The target is a DUF4166 domain-containing protein from Lysobacter.

Target sequence: MDRILSITLFQRLLGAEFFHLAPAIKELHGRHGDFRHAGVASVRRGRGPLKALLARIAGLPPTMEDAPIEVRFNSTADGEVWRRRFGTAAMQSRLRAGDGLLVERLGPCTFGIRLVRIGKELAWTVERARLFGIMQLPATLFDGVRCRESEDEAGRYRFFVEARLPVIGLLIRYEGWLQPADAVTAG

Starting minibinder sequence: ELSREEKKKIAKSYIKVAKEYVKKNPGGDPSNRLAQLALLAAAIVVAEGDEELIKELLEDFLN

Predicted structure:
């Protein structure tokens, strides 16, 4: 049984669509076990006093260029654990499949996410969100959230996240790249 | 269709939960702050562009 290779969570959710994704995306989402990717992210915050207040309340990072990031993954047959580090902040999420969606639990938040292939790129579309397991958030809250994975001309995995809130507009945009960082590392 | 008073009640319930969450988690790691943002954003969504209500909700949250 342990010699039978299981497909990854993302391969399971995407089926045949997975194999049409860009190579860097397939590499990241096709790995099993414990592994690490590292790179940089740049952040651009929306302007204006209301957005600044919301960003301060939420502890969103300031506008910055090429800040270090790291993501440690544990990928098993049951799902994945992602441990993201960005500056001094660390966040852990648990990912599994449910009802054809990627279900991500991040602290008190649970997101139901539809994965969609667009060309060679992968989009994450939040379809629903609950807090504390029971409090359903309005469905239109996420209409302005775009999350996309791609591959750049250097062959690196790239991510792009943009959150626009209804009425308010752009709150934060954050993007960057990751590459494998666990080879021949001392730990 | 929800009346303005019904929208206000629902939006204030989100603000109440957000304020109670801050009291329970004063240091706040990033995932807890995400929950607060989500509750504030939900209140704004329910307000449907009513700028005066949105100002009232934010003042309530900060007090």
């Amino acid at each position: 049984m342990d010699r039978i290779l299981s497909i990854t969570l993302f391969q399971r959710l995407l089926g045949a669509e997975f194999f049409h994704l860009a190579p860097a995306i397939k590499e990241l989402h096709g790995r099993h076990g414990d592994f690490r990717h590292a790179g940089v992210a740049s952040v651009r915050r929306g302007r204006g006093p209301l957005k600044a207040l919301l960003a301060r309340i939420a502890g969103l990072p300031p506008t910055m260029e090429d800040a270090p990031i790291e993501v440690r993954f544990n990928s098993t047959a049951d799902g994945e654990v992602w441990r993201r580090r960005f500056g001094t902040a660390a966040m852990q999420s648990r990912l599994r499949a449910g009802d054809g969606l990627l279900v991500e639990r991040l602290g008190p938040c649970t997101f139901g996410i539809r994965l969609v292939r667009i060309g060679k790129e992968l989009a994450w579309t939040v379809e629903r969100a609950r807090l504390f397991g029971i409090m359903q958030l309005p469905a239109t809250l996420f209409d302005g959230v775009r999350c996309r994975e791609s591959e750049d001309e250097a062959g690196r995995y790239r991510f792009f996240v943009e959150a626009r809130l209804p009425v308010i507009g752009l709150l934060i945009r954050y993007e960057g790249w990751l590459q494998p960082a666990d080879a021949v590392t001392a730990g | 269709e929800l009346s303005r008073e019904e929208k206000k009640k629902i939006a204030k319930s989100y603000i109440k939960v957000a304020k109670e969450y801050v009291k329970k988690n004063p240091g706040g790691d990033p995932s807890n702050r995400l929950a607060q943002l989500a509750l504030l954003a939900a209140a704004i969504v329910v307000a449907e562009g009513d700028e005066e209500l949105i100002k009232e909700l934010l003042e309530d949250f900060l007090n």

All structures and outcomes below are computed predictions, and none has been confirmed by experiment.

## Variant 1

The predicted interaction with the target benefits from the binder edit Ser31Tyr. Ser31, in helix 2, contacts target Leu106. Tyrosine keeps that contact, reaches target Met91, Gly107 and Pro108, and hydrogen-bonds to the backbone of target Gln92. These additions may outweigh the contacts that binder Leu34 and Leu37 lose with target Phe111 and Leu171, respectively. The edit is carried forward.

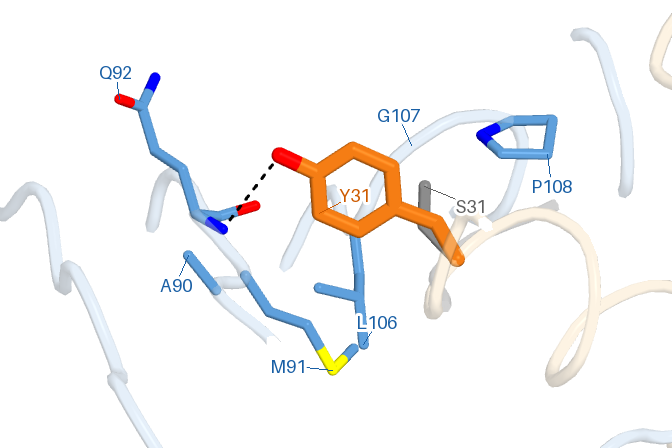
Ser31Tyr, with the old side chain in gray, the new one in orange, and target residues including Met91, Gln92 and Leu106 in blue. Throughout, dashed lines are the polar contacts of just the one model drawn; the text counts only contacts that most of the models share.

## Variant 2

With Arg33Asn and Ala38Trp, both in helix 2, predicted affinity is lower than for the best design so far. Arg33 lies against target Ala58 and Gly59, whereas the shorter, neutral asparagine meets Ile57 and Ala58. Ala38 only grazes target Leu137 and Leu141, while tryptophan presses against Leu141, Phe142 and Leu165.

Other contacts shift both ways, with binder Ile44 gaining target Val167 and binder Ala41 losing target Leu165. The bulky ring may displace its neighbors, or the arginine may be missed. Neither edit is kept.

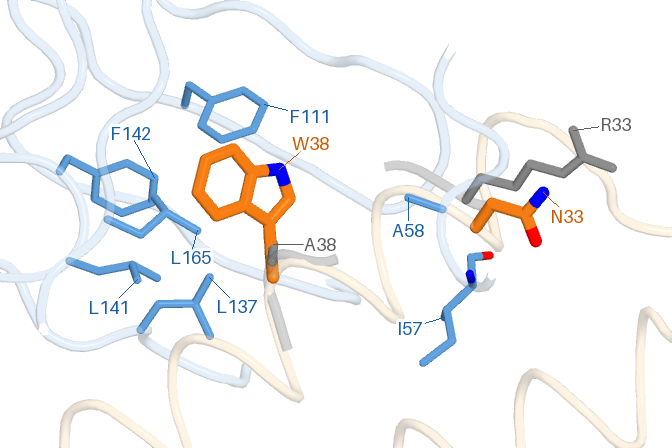
Ala38Trp and Arg33Asn, with target residues including Ile57, Ala58, Leu141, Phe142 and Leu165.

## Variant 3

Combining Tyr14Phe, Tyr21Arg and Leu58Gln seems to hurt predicted binding severely. In the best design so far, Tyr14 of helix 1 contacts target Met135 and Pro138 and hydrogen-bonds to the backbone of target Gln136. Tyr21, also in helix 1, rests on target Phe132, and Leu58 of helix 3 on target Leu50.

The variant cannot be placed reliably on the target and is discarded. Polar side chains facing hydrophobic partners are a plausible cause, as is the missing Tyr14 hydroxyl.

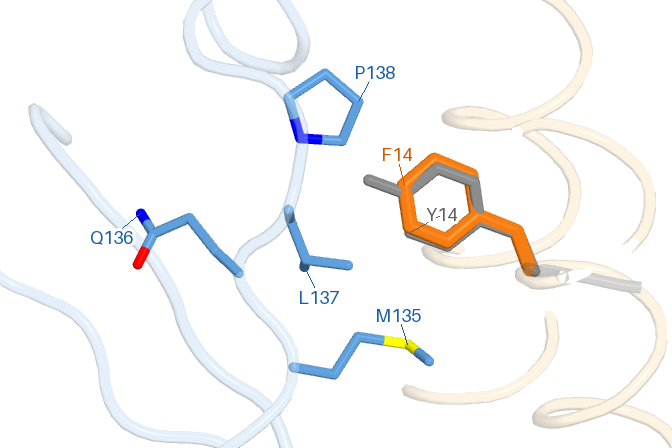
Tyr14Phe, overlaid on the earlier design's pose, with target Met135, Gln136, Leu137 and Pro138.

## Variant 4

The modelled interaction benefits from Asn25His, Leu37Ala and Val45Ser together. Binder position 25, in a loop, makes no lasting target contact with either side chain. In helix 2, Ala37 retains leucine's contact with target Ala58 and adds Ile57, while Ser45 retains target Pro166 but gives up Leu141.

Binder Ile44 gains target Leu50 and Val167, although binder Pro30, Leu34 and Leu40 lose contacts. The smaller side chains may let the helix settle differently, but no single edit can be credited. All three are carried forward.

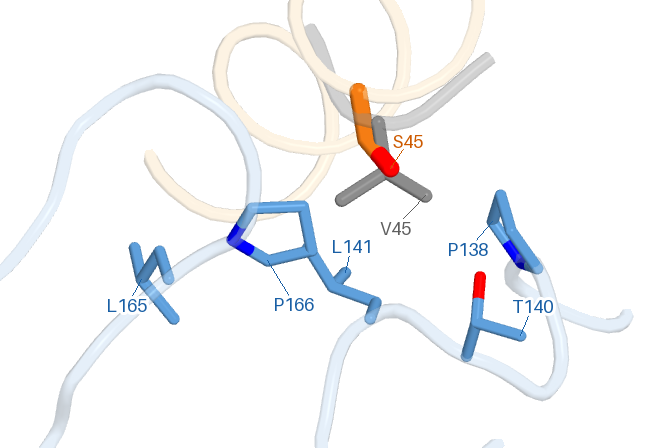
Val45Ser, with target residues including Pro138, Leu141 and Pro166.

## Variant 5

Predicted affinity for the variant carrying Ala37Leu and Ile54Lys is far lower than for the best design so far. Binder Ala37 sits against target Ile57 and Ala58, and Ile54 of helix 3 only brushes target Val167. No dependable bound arrangement emerges after the edits. Restoring leucine could crowd the interface, and lysine puts a charge near a nonpolar surface, but the effects cannot be separated. Both edits are dropped.

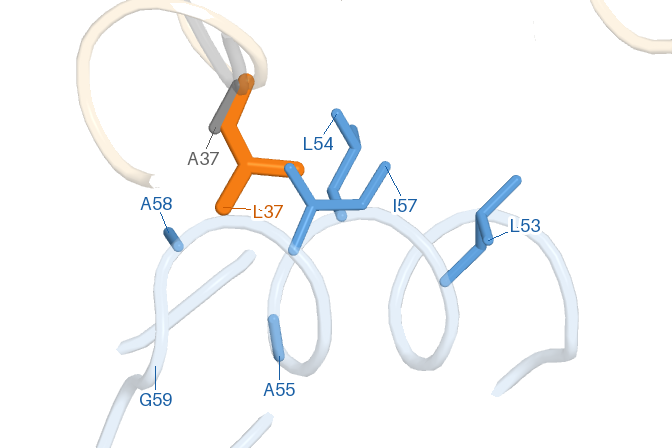
Ala37Leu, overlaid on the earlier design's pose, with target residues including Leu54, Ile57 and Ala58.

## Variant 6

Tyr31Gly seems to help predicted binding greatly. Binder Tyr31 contacts target Met91, Leu106 and Gly107 and hydrogen-bonds to the Gln92 backbone. Glycine gives these up and only skims the target stretch from Leu106 to Cys109, while binder Leu34 regains target Phe111.

Since tyrosine outperforms serine in variant 1, smaller is not simply better here. In the present background, removing the side chain may let this part of helix 2 seat more favorably, though the contacts hardly explain so large a gain. Gly31 is carried forward.

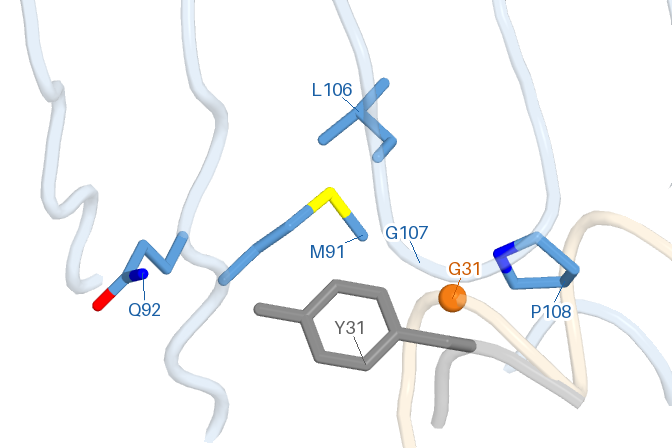
Tyr31Gly, with target Met91, Gln92, Leu106, Gly107 and Pro108.

## Variant 7

The computed interaction suffers heavily from Gly31Tyr with Ala42Val. Before these helix 2 edits, Gly31 lies lightly against target Leu106 to Cys109, and Ala42 contacts target Pro138. Afterwards the binder's position is too uncertain to assign contacts. Reversing the previous gain probably contributes, so the effect of the branched valine remains unknown. The variant is set aside.

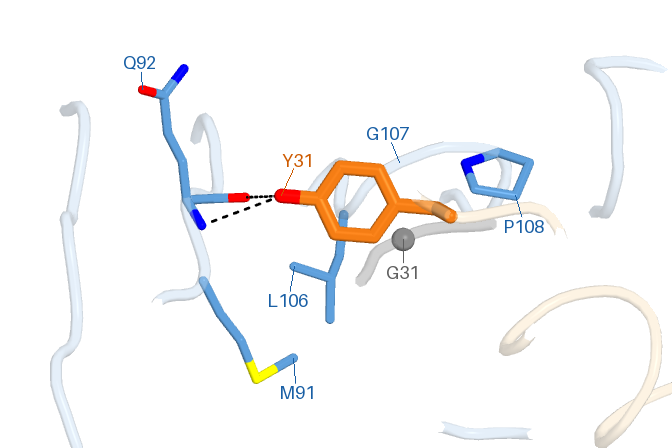
Gly31Tyr, with target residues including Met91, Leu106 and Pro108.

## Variant 8

Val17Ile and Leu40Thr give a far lower predicted affinity than the best design so far. In helix 1, Val17 contacts target Phe132 and Met135, but the larger isoleucine retains only Met135. In helix 2, both Leu40 and its replacement contact target Leu54, although threonine offers less nonpolar surface and brings a hydroxyl to a hydrophobic patch. Either change could account for the decline, and neither is kept.

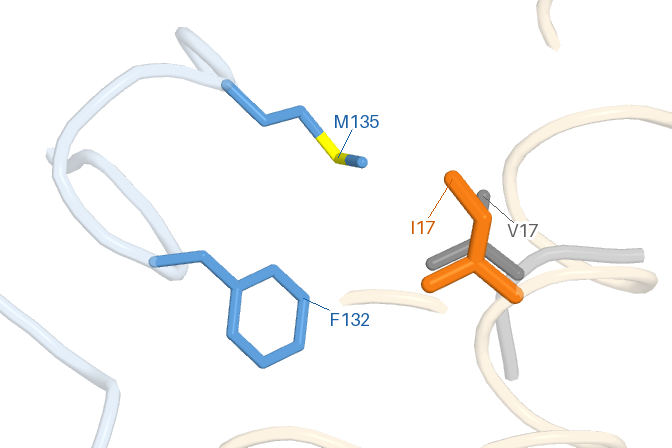
Val17Ile, with target Phe132 and Met135.

## Variant 9

Pro30Tyr with Arg33Leu appears to weaken predicted binding sharply. Early in helix 2, Pro30 rests on target Met91, while Arg33 contacts target Ala58 and hydrogen-bonds to the backbone of target Arg56 and Ile57. The variant has no trustworthy placement. A leucine side chain cannot form those hydrogen bonds, and tyrosine may fit poorly in place of the compact proline. Both edits are discarded.

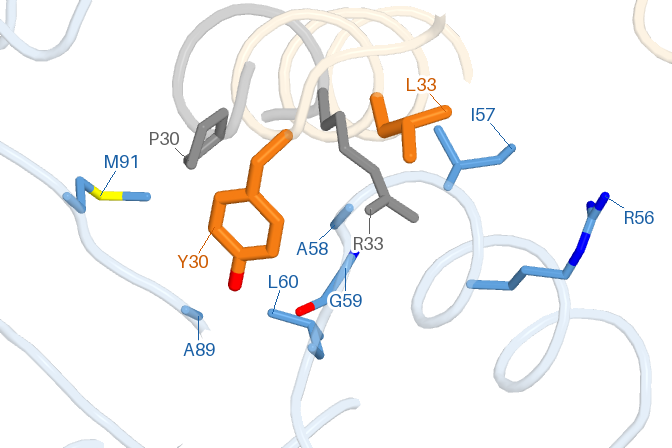
Arg33Leu and Pro30Tyr, overlaid on the earlier design's pose, with target residues including Arg56, Ile57, Ala58 and Met91.

## Variant 10

The predicted interaction suffers when Ile44Leu is paired with Phe61His. Ile44 of helix 2 contacts target Leu50, Val167 and Ile168, and leucine, equal in size but differently branched, loses Val167. Phe61 of helix 3 lies against target Ile57, which the smaller, more polar histidine scarcely reaches. Both edits thin the hydrophobic packing, a likely reason for the result, and neither is retained.

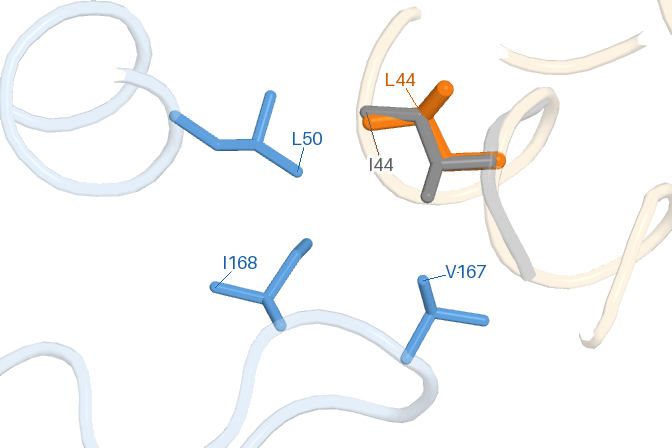
Ile44Leu, with target Leu50, Val167 and Ile168.

## Variant 11

With Ala41Leu and Ile44Glu, computed affinity falls far below that of the best design so far. Ala41 of helix 2 makes only glancing contact with target Leu54, Leu141, Leu165 and Ile168, and binder Ile44 nestles among target Leu50, Val167 and Ile168. The new contacts cannot be assigned with confidence. Burying glutamate in this nonpolar patch is probably costly, and leucine may be too long for position 41. The variant is dropped.

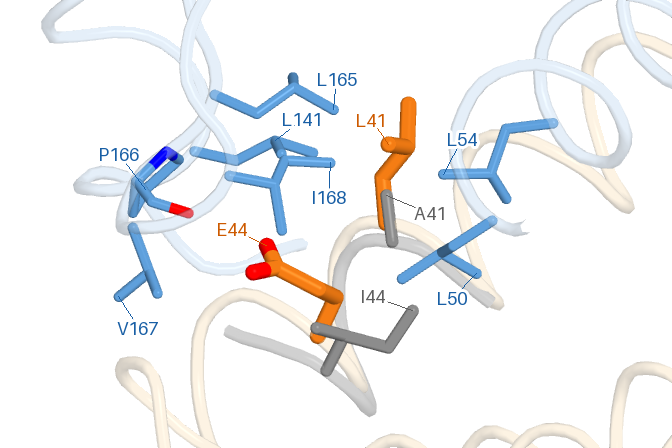
Ile44Glu and Ala41Leu, with target residues including Leu50, Leu54, Leu165, Val167 and Ile168.

## Variant 12

Ile54Ser alone seems to hurt modelled binding greatly. Binder Ile54 only grazes target Val167, and serine makes no persistent contact, so the interface contacts do not explain a loss this large. The isoleucine may instead support helix 3 within the binder's own fold, which would also fit the result with lysine in variant 5. Ile54 stays.

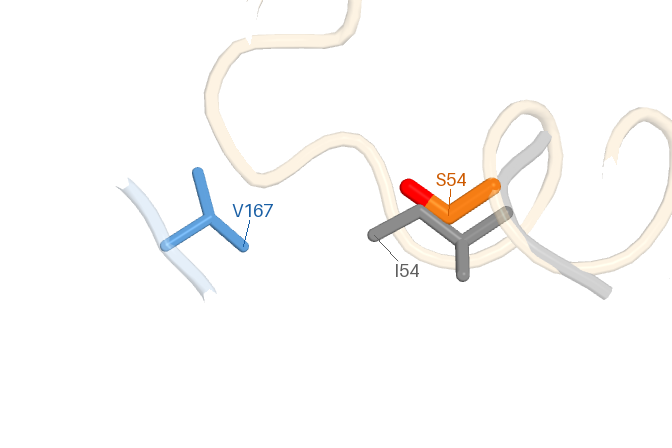
Ile54Ser, with target Val167.

## Variant 13

The predicted interaction benefits from Gln36Val and Ala41Val, both in helix 2. Position 36 contacts target Ile57 before and after, now with a nonpolar side chain. Val41 turns alanine's marginal contacts with target Leu54, Leu165 and Ile168 into full packing.

Binder Leu40 gains target Ile57 as binder Ala37 loses it, and binder Tyr14 and Ala42 lose target Pro138. A closer hydrophobic fit plausibly outweighs these losses, though neither valine is tested alone. Both are carried forward.

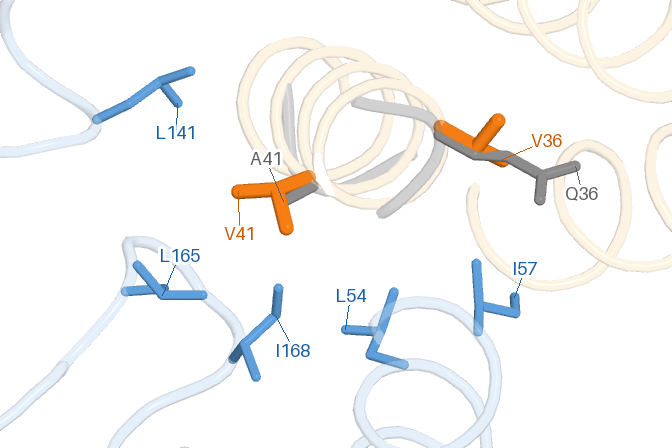
Ala41Val and Gln36Val, with target Leu54, Ile57, Leu141, Leu165 and Ile168.

## Variant 14

The Leu34Phe variant has lower predicted affinity than the best design so far. Leu34 of helix 2 contacts target Cys109 and Phe111, whereas phenylalanine keeps only Phe111. Both side chains are hydrophobic, so shape is the likely issue, with the flat, rigid ring fitting less well than leucine. The edit is not kept.

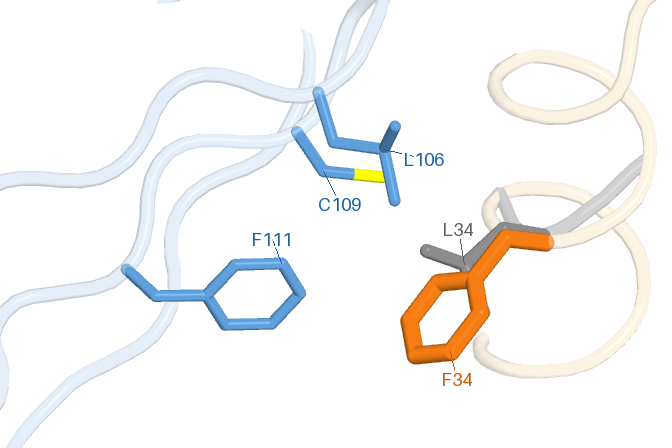
Leu34Phe, with target Leu106, Cys109 and Phe111.

## Variant 15

Leu62Lys seems about neutral for predicted binding. Leu62, at the end of helix 3, rests on target Leu53, which lysine only brushes. That contact appears to matter little, perhaps because a side chain so near the terminus can turn toward solvent. The best design so far retains Leu62.

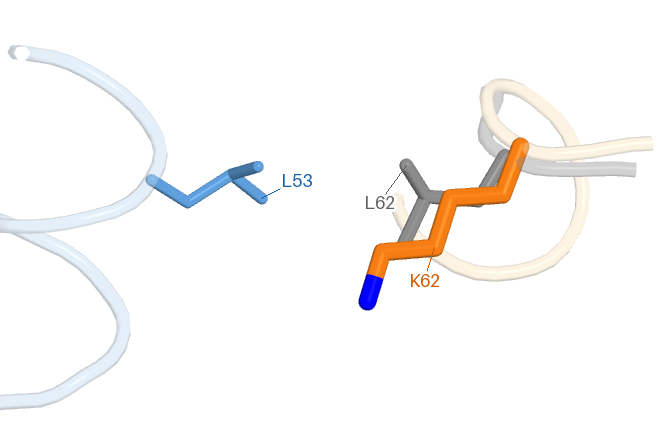
Leu62Lys, with target Leu53.

## Variant 16

The modelled interaction benefits from Ala38Leu with Leu58Ile. Ala38 of helix 2 hardly reaches target Leu137, whereas leucine engages Phe111, Leu137 and Phe142. In helix 3, Ile58 keeps leucine's contact with target Leu50 and adds target Leu53, which binder Leu62 loses.

Leu38 may fill a hydrophobic hollow without the bulk of the tryptophan in variant 2, although each comes with a second edit that could be responsible. Both edits are carried forward.

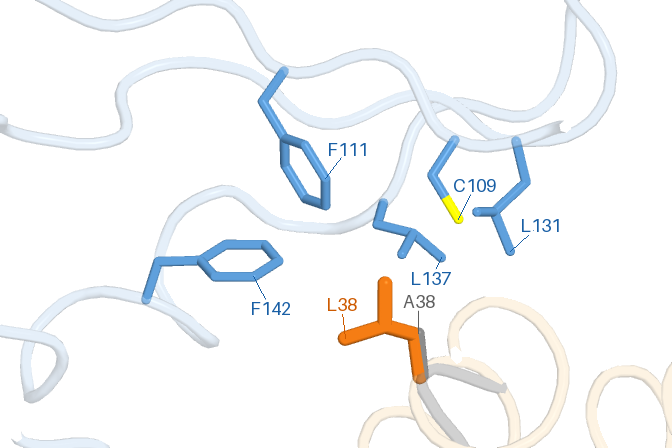
Ala38Leu, with target residues including Phe111, Leu137 and Phe142.

## Final design

Variant 16 is the best design overall, with a confidently modelled interface and far better predicted binding than the start. It carries Asn25His, Ser31Gly, Gln36Val, Leu37Ala, Ala38Leu, Ala41Val, Val45Ser and Leu58Ile.

Final sequence: ELSREEKKKIAKSYIKVAKEYVKKHPGGDPGNRLAVALLLVAAISVAEGDEELIKELIEDFLN

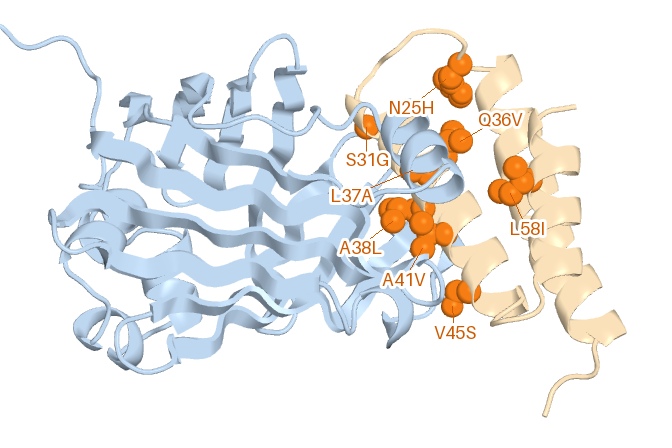
The final complex, with the target in pale blue, the binder in pale orange, and side chains that differ from the start as orange spheres.

The predictions favor a largely hydrophobic interface centered on binder helix 2, with medium-sized aliphatic side chains at Leu34, Val36, Leu38, Leu40, Val41 and Ile44. These cover the target patches around Phe111 and Phe142, Leu50 to Ile57, and Leu165 to Ile168. Small residues at binder positions 31, 37 and 45 accompany them, with the clearest evidence for Gly31. Binder Pro30 meets target Met91, and binder Arg33 donates hydrogen bonds to the target backbone. On the flanks, binder Val17 and Tyr21 cover target Phe132, while binder Ile58 and Phe61 cover target Leu50, Leu53 and Ile57.

Single edits argue against phenylalanine at binder position 34 and serine at 54, even though Ile54 makes little target contact. Combined edits argue, less certainly, against polar or charged replacements at binder positions 21, 40, 44, 58 and 61, against removing Arg33, and against tryptophan at 38 or leucine at 41. Overall, the predictions favor nonpolar side chains matched to each site in size and branching, with a new charge tolerated at peripheral binder position 62.